Editing an antibody Fv against ribosome-binding factor A

The target is ribosome-binding factor A from Spirochaetota: MSIREERIKKSIEKEVMNLIVNGSIKDPRVPNLLTITKVTLSKDKHYSHIYITLTGTEQAKELAVKGLNNAKGFIQLNLADKLQLRYTPKIEFRLDKFEDKAELVDELLKQISDELHNGAIKSDE

The starting Fv, numbered sequentially along each chain, is: VH: QVQLQQSGAELVKPGASVKLSCTPSGFSITEAYMQWVKQRPEQGLEWIGRINASGGIIKYDPKFQGKATITADTSSNTAYLQLSSLTSEDTAVYYCASLAVDEGAGLYFEYWGQGTTVTVSS VL: DIEMTQSPSSLGVSVGEKVTMSCKSSQNLVDLFSERNTLAWYQQKPGQSPKLLIYWASKRASGVPDRFTGTGSGTDFTLTISSVKAEDLAVYYCQQFYSWPLTFGAGTKLELK

Predicted complex (target, then binder):
């Protein structure tokens, strides 16, 4: 991952949080109190996933993700302007599943299981 | 269905001003750049400028600075192009164009209005 | 400003013929972030608005037949129509979207012989 790509990820995080905090995203499912936990870019830079967490019910969390994804066009346009990108990656918001201790343990166990499985099967590529 | 509906043809005198409108259906002007393109008779396409209606950020081709003014009204979902101090050089078809964002905020034009003919004659 | 040069200015063809037309930019159009060519092609039939055919130099827009192919990279780009139909008679414009202001080529007019 290049220094430029890391700067773009941080800038996406900053500008998306600015839009949320200042109330620019008008979808009522999007609360003002949420956290972006990470931003990813695909290797070809065409896709970006933005992971969020918030305090609330599982339904409230799912609705927040739906509201953010409903506002993708608005968010991408503002990212392009703020970052002066010729093309902003296609963004998608996802719920970060690792906030709960139980969910964190489950993912660690899955990661260990995947490492054991991958160690038994050689990569074809 | 995405459509860009433009205002009707204009016949105007030299020195006057005209204001053209473009109203999309199928998306909000806060979700795409609203852009304007000029085409003089039997000539090519010239980009005039664009607006991000949500932030009010506007870019113009320097050749149109002072000639063209791009604005938007989000409550009516309408973008505008005002042309001032009209001369015969301003006789053209004016298109609004946009990309409804599928692969990011793009700078190419997937959707075009039907065009508005402006005729400047004495 | 990035200058876009199209050739030829007009081209006479017969139905079923393979056609190529050229678009050259005064600067490299590869976006370093996405590694894509920031070039689009448009078709404009008489009395109609332009219609997007190709973006990123080679990707067909929705509903564009596969007889239309965009190729090239950097500064040299080509639009190919593998077997011309009567409905393809139009003016074809290339457009760069690398930097502001956005600029178009002067067009290539495709006519019946």

All structures and binding effects described here are computed, and none has been measured at the bench.

The first design is VH T30F/L107S. VH Thr30 grazes target Phe74 and Leu77, and VH Leu107 grazes target Arg86. The pair is predicted to weaken binding greatly. No reliable pose emerges to explain why, and the starting Fv remains the parent sequence.

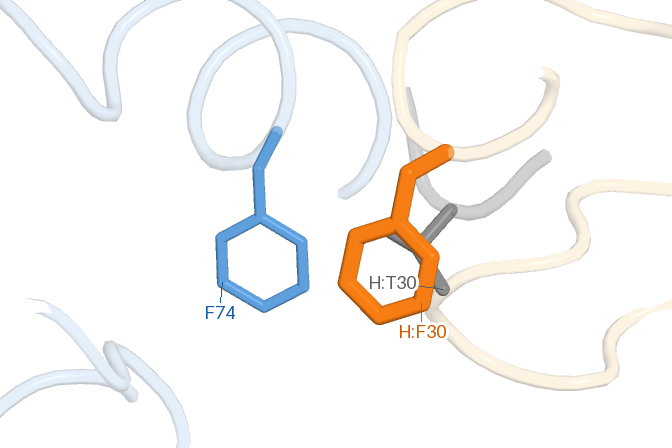
VH T30F near target Phe74, with the old side chain gray, the new one orange and the target blue. In every panel, a dashed line is a polar contact in that particular model; the discussion ignores those that don't recur across predictions.

VH T30V/VL Y98R changes the same threonine and a tyrosine that packs on target Arg86 and hydrogen-bonds to it through its backbone. This is a far poorer predicted binder, with no trustworthy pose. Repulsion between the arginines is plausible, but the VH edit could also be responsible.

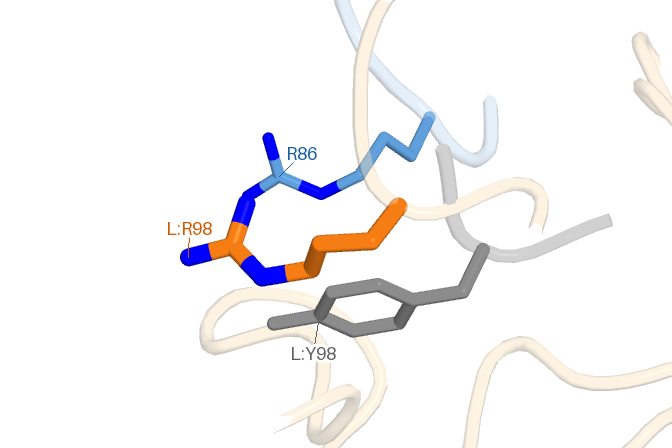
VL Y98R beside target Arg86.

In VH V101W/E103I, the valine skims target Gly73 and Gln76, and the glutamate makes a backbone hydrogen bond to target Tyr87. Predicted binding is about the same, so the parent sequence stays. The tryptophan packs on target Lys72 and Gly73 while the isoleucine finds no steady partner, so gain and loss may cancel.

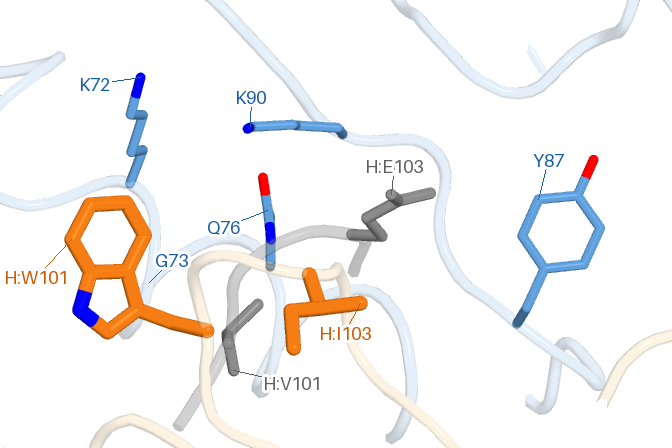
VH V101W/E103I with target Lys72, Gly73, Gln76 and Tyr87.

Next comes VH Y33L/VL R36N. The tyrosine packs on target Leu77 and Asp81 and hydrogen-bonds to the latter, while the arginine packs on and hydrogen-bonds to target His46. Together the edits are predicted to weaken binding severely. The pose is uncertain, though the shorter side chains may fail to reach their partners.

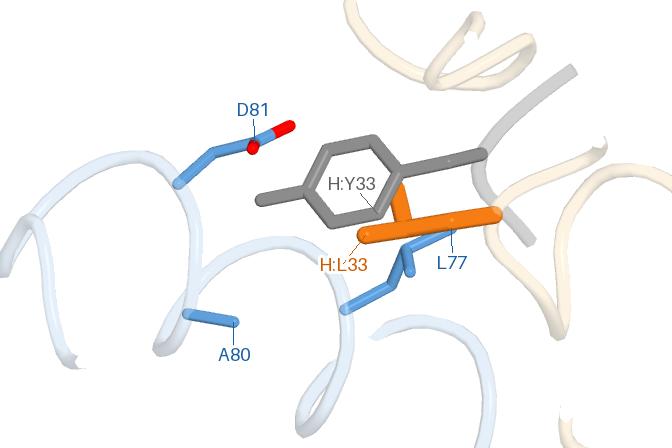
VH Y33L near target Leu77 and Asp81.

VH E31H/V101L replaces a glutamate resting on target Gly73 and the valine skimming Gly73 and Gln76. Predicted binding hardly moves, and neither edit is kept. The histidine adds packing on target Phe74, the leucine stays peripheral, and VL Phe33 reaches target Arg4, all apparently to little effect.

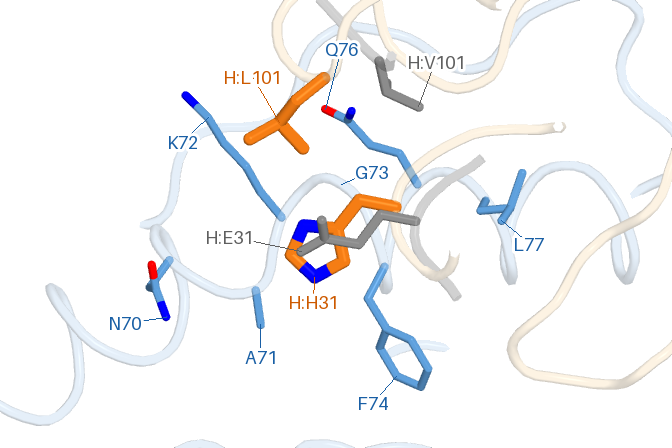
VH E31H/V101L near target Gly73, Phe74 and Gln76.

With VH S54A/L107R, the serine being replaced packs on target Phe74 and hydrogen-bonds to Asn78, and the leucine only brushes target Arg86. The result is a better predicted binder and becomes the parent sequence. Alanine keeps the Phe74 packing without the hydrogen bond. VH Arg107 hydrogen-bonds to the backbone of target Leu85 and packs on Arg86, which VL Thr38 now also touches. Arginines can stack despite their like charge, and the backbone bond may offset the repulsion, though neither edit is tested alone.

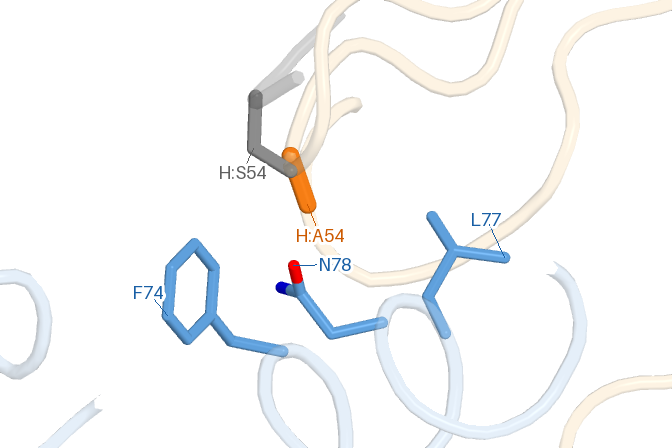
VH S54A with target Phe74, Leu77 and Asn78.

VH A32S/VL L32D alters two light contacts, the alanine's with target Leu77 and the leucine's with target Arg4. It is predicted to strengthen binding, and both edits carry forward. The serine remains marginal, but the aspartate forms a salt bridge with Arg4, the likeliest source of the gain. VL Arg36 also gains packing on target Tyr87, while VH Ala105 leaves Leu77.

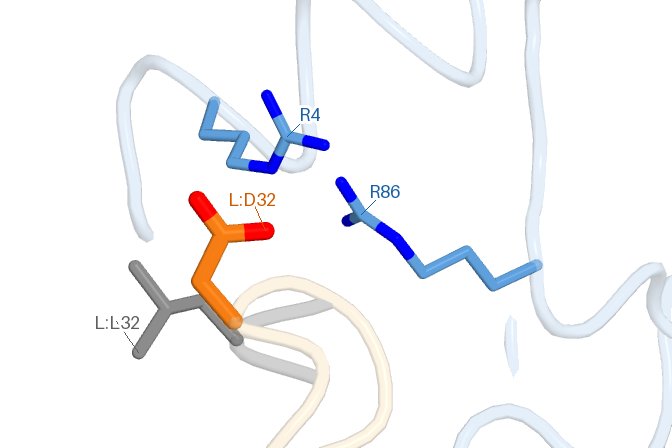
VL L32D with target Arg4 and Arg86.

In VH G55A/A105S, the glycine lies at the fringe of target Asn78 and the alanine packs on target Thr88. This design is a better predicted binder and takes over as the parent sequence. The new methyl group packs on Asn78, and the serine keeps its packing while adding a backbone-to-backbone hydrogen bond with Thr88. Either could help by tightening the fit of its loop.

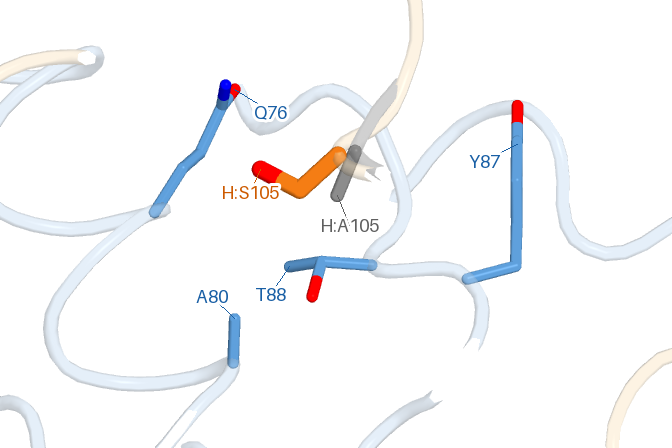
VH A105S with target Gln76, Ala80, Tyr87 and Thr88.

VH V101L/VL Y98F revisits the valine, now just brushing target Gln76, and the tyrosine against target Arg86. Predicted binding is essentially unchanged, and the parent sequence stands. The leucine has no steady contact, while phenylalanine preserves both the packing and the backbone bond, suggesting that the hydroxyl is dispensable.

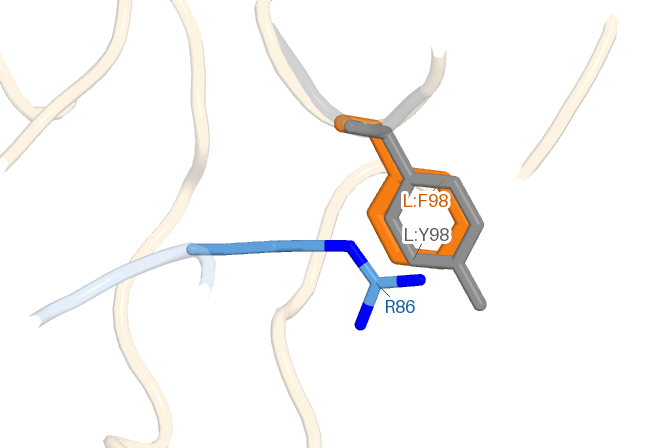
VL Y98F beside target Arg86.

The next design is VH N52T/D102N. The asparagine packs on target Leu77 and Asp81, hydrogen-bonding to the Leu77 backbone and to Asp81, and the aspartate grazes target Lys90. It is a much poorer predicted binder. Threonine keeps the Asp81 bond but loses the backbone one, and VH Glu31, Tyr33 and Ala54 each lose packing, although VH Val101 gains some. The asparagine may hold this patch in register, but removing a negative charge near Lys90 could also cost something.

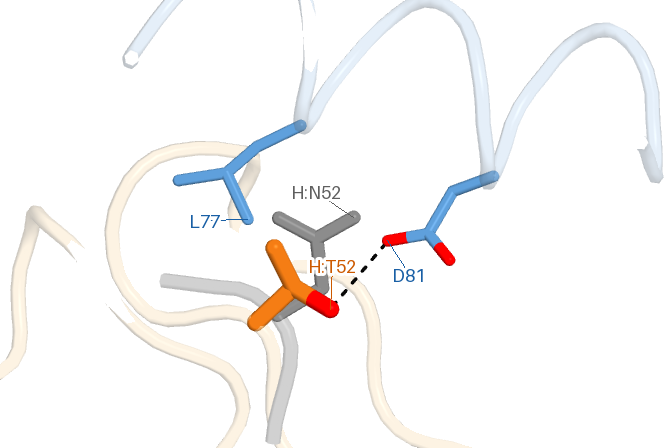
VH N52T with target Leu77 and Asp81.

VH Y33H/R107Y replaces the ring on target Leu77 and Asp81 and the arginine engaging target Leu85 and Arg86. Binding is predicted to weaken sharply, and no dependable pose is found. Disturbing both patches at once may be too much.

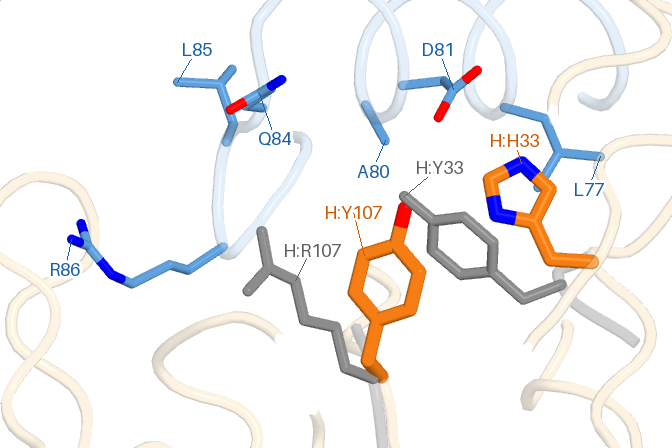
VH Y33H/R107Y with target Leu77, Asp81, Leu85 and Arg86.

VH R107G/VL F33G removes that arginine's side chain and a phenyl ring nestled among target Ile8, Leu41, Lys45, Leu85 and Pro89. The design is a far poorer predicted binder, without a credible pose. Glycine would leave the largely hydrophobic pocket empty and forfeit the arginine's bond to Leu85, and either loss could matter.

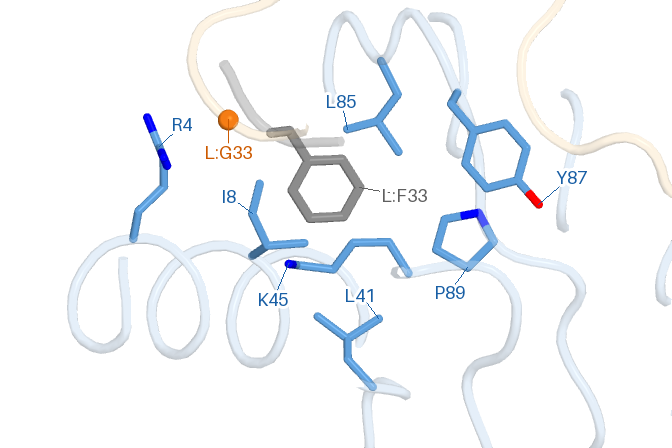
VL F33G, laid onto the parent sequence's pose, with target Ile8, Leu41, Lys45, Leu85 and Pro89.

In VH Y33F/L99S, the tyrosine packs on target Leu77 and Asp81, whereas the leucine has no steady target contact. This pair is predicted to weaken binding. Phenylalanine retains only Leu77, and the serine makes no steady contact either. CDR-H3 contacts rearrange, with the backbone bond to target Thr88 passing from VH Ser105 to Glu103. The cost may come from losing Asp81 or from altered support within the Fv.

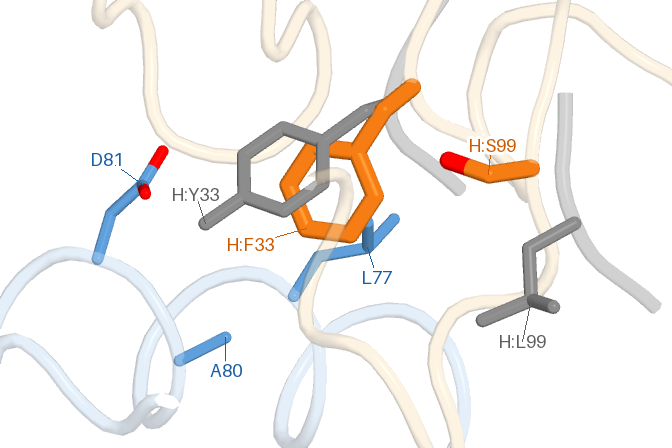
VH Y33F/L99S near target Leu77 and Asp81.

VH S105H/VL D32E changes the serine bonded to the backbone of target Thr88 and the aspartate paired with target Arg4. Predicted binding stays level, and the edits are not adopted. Histidine keeps the Thr88 contacts and adds a hydrogen bond to target Gln76, while glutamate switches its salt bridge to target Arg86. One arginine may serve about as well as the other.

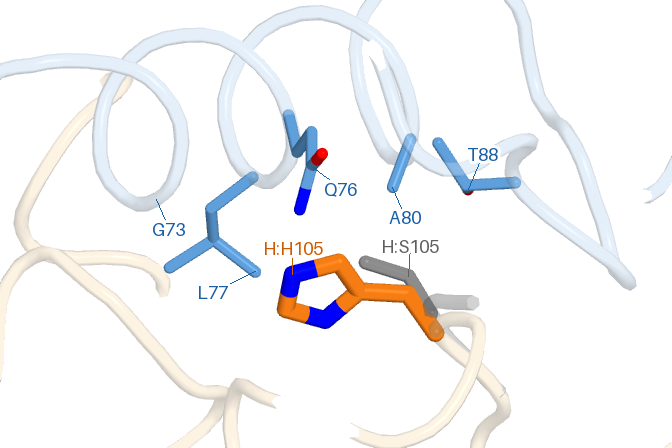
VH S105H with target Gln76 and Thr88.

VL D32E/F97Q repeats the change at the Arg4-bound aspartate and replaces a phenylalanine grazing target Arg86. It is neither a better nor a poorer predicted binder, so the parent sequence holds. Glutamate again pairs with Arg86 and glutamine stays marginal, supporting the idea that either acid will do.

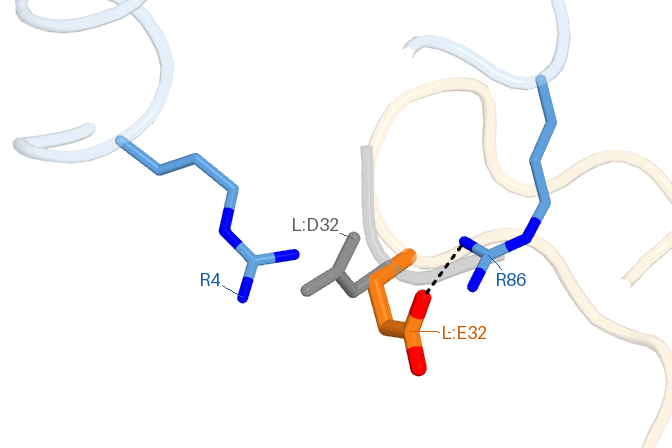
VL D32E with target Arg4 and Arg86.

For VH A54G/G104S, the alanine packs on target Phe74 and Leu77, and the glycine lightly touches target Tyr87, Thr88 and Lys90. The edits are predicted to weaken binding markedly. The new glycine only skims Phe74 and the serine only skims Arg86, while VH Asn52 loses its Leu77 backbone bond and VH Ala55 leaves Asn78. The missing methyl may loosen CDR-H2, or CDR-H3 may need its glycine's flexibility.

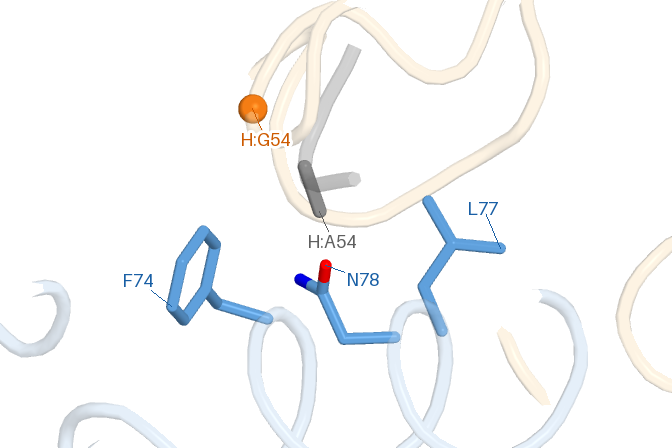
VH A54G with target Phe74, Leu77 and Asn78.

VH I57P/VL D31E replaces an isoleucine packed on target Asp81 and an aspartate salt-bridged to target Arg86. This is a much poorer predicted binder. Both new residues still pack on their partners, but the salt bridge is gone, as is the VH Ser105 bond to Thr88, and new hydrogen bonds from VH Tyr33 and Arg107 do not seem to compensate. Glutamate may be too long here, and proline may strain CDR-H2.

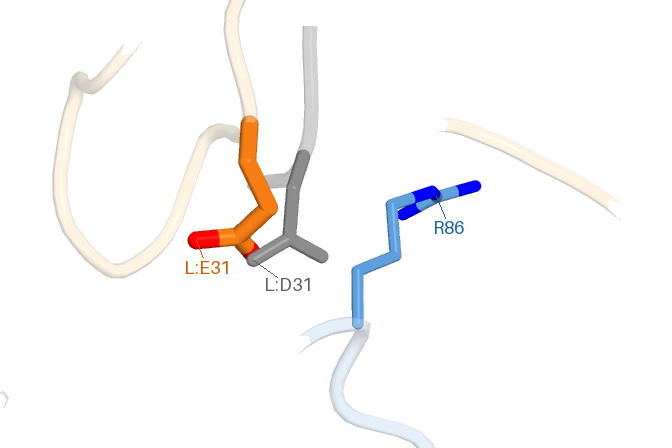
VL D31E beside target Arg86.

The best design therefore carries VH A32S/S54A/G55A/L107R plus A105S, together with VL L32D. It is a far better predicted binder than the starting Fv, with a confidently modelled interface: VH: QVQLQQSGAELVKPGASVKLSCTPSGFSITESYMQWVKQRPEQGLEWIGRINAAAGIIKYDPKFQGKATITADTSSNTAYLQLSSLTSEDTAVYYCASLAVDEGSGRYFEYWGQGTTVTVSS VL: DIEMTQSPSSLGVSVGEKVTMSCKSSQNLVDDFSERNTLAWYQQKPGQSPKLLIYWASKRASGVPDRFTGTGSGTDFTLTISSVKAEDLAVYYCQQFYSWPLTFGAGTKLELK

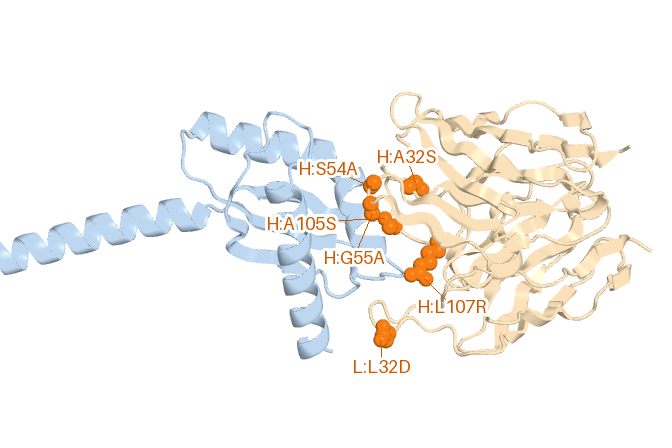
The final complex, with the target pale blue, the Fv pale orange and side chains that differ from the start as orange spheres.

Along the target helix bearing Phe74, Leu77 and Asp81, the predictions favor VH Tyr33 and Asn52 for packing and polar contact, VH Arg50 for a salt bridge to Asp81, and small alanines at VH 54 and 55. At the target loop from Leu85 to Thr88, they favor backbone hydrogen bonds from VH Arg107 and Ser105, with histidine tolerated at 105. Target Arg86 is best served by VL Asp31 and an aromatic ring at VL 98. They also favor an acid at VL 32, for Arg4 or Arg86, and VL Phe33 in the pocket around Ile8, Leu41 and Pro89, with VL Trp56 on Tyr87.

Extra bulk at VH 101 brings no predicted benefit. The changes to avoid are replacing VH Tyr33, Asn52 or Arg107, putting glycine at VH 54 or VL 33, lengthening VL Asp31 and placing arginine at VL 98, though each warning rests on paired edits whose partner may share the blame.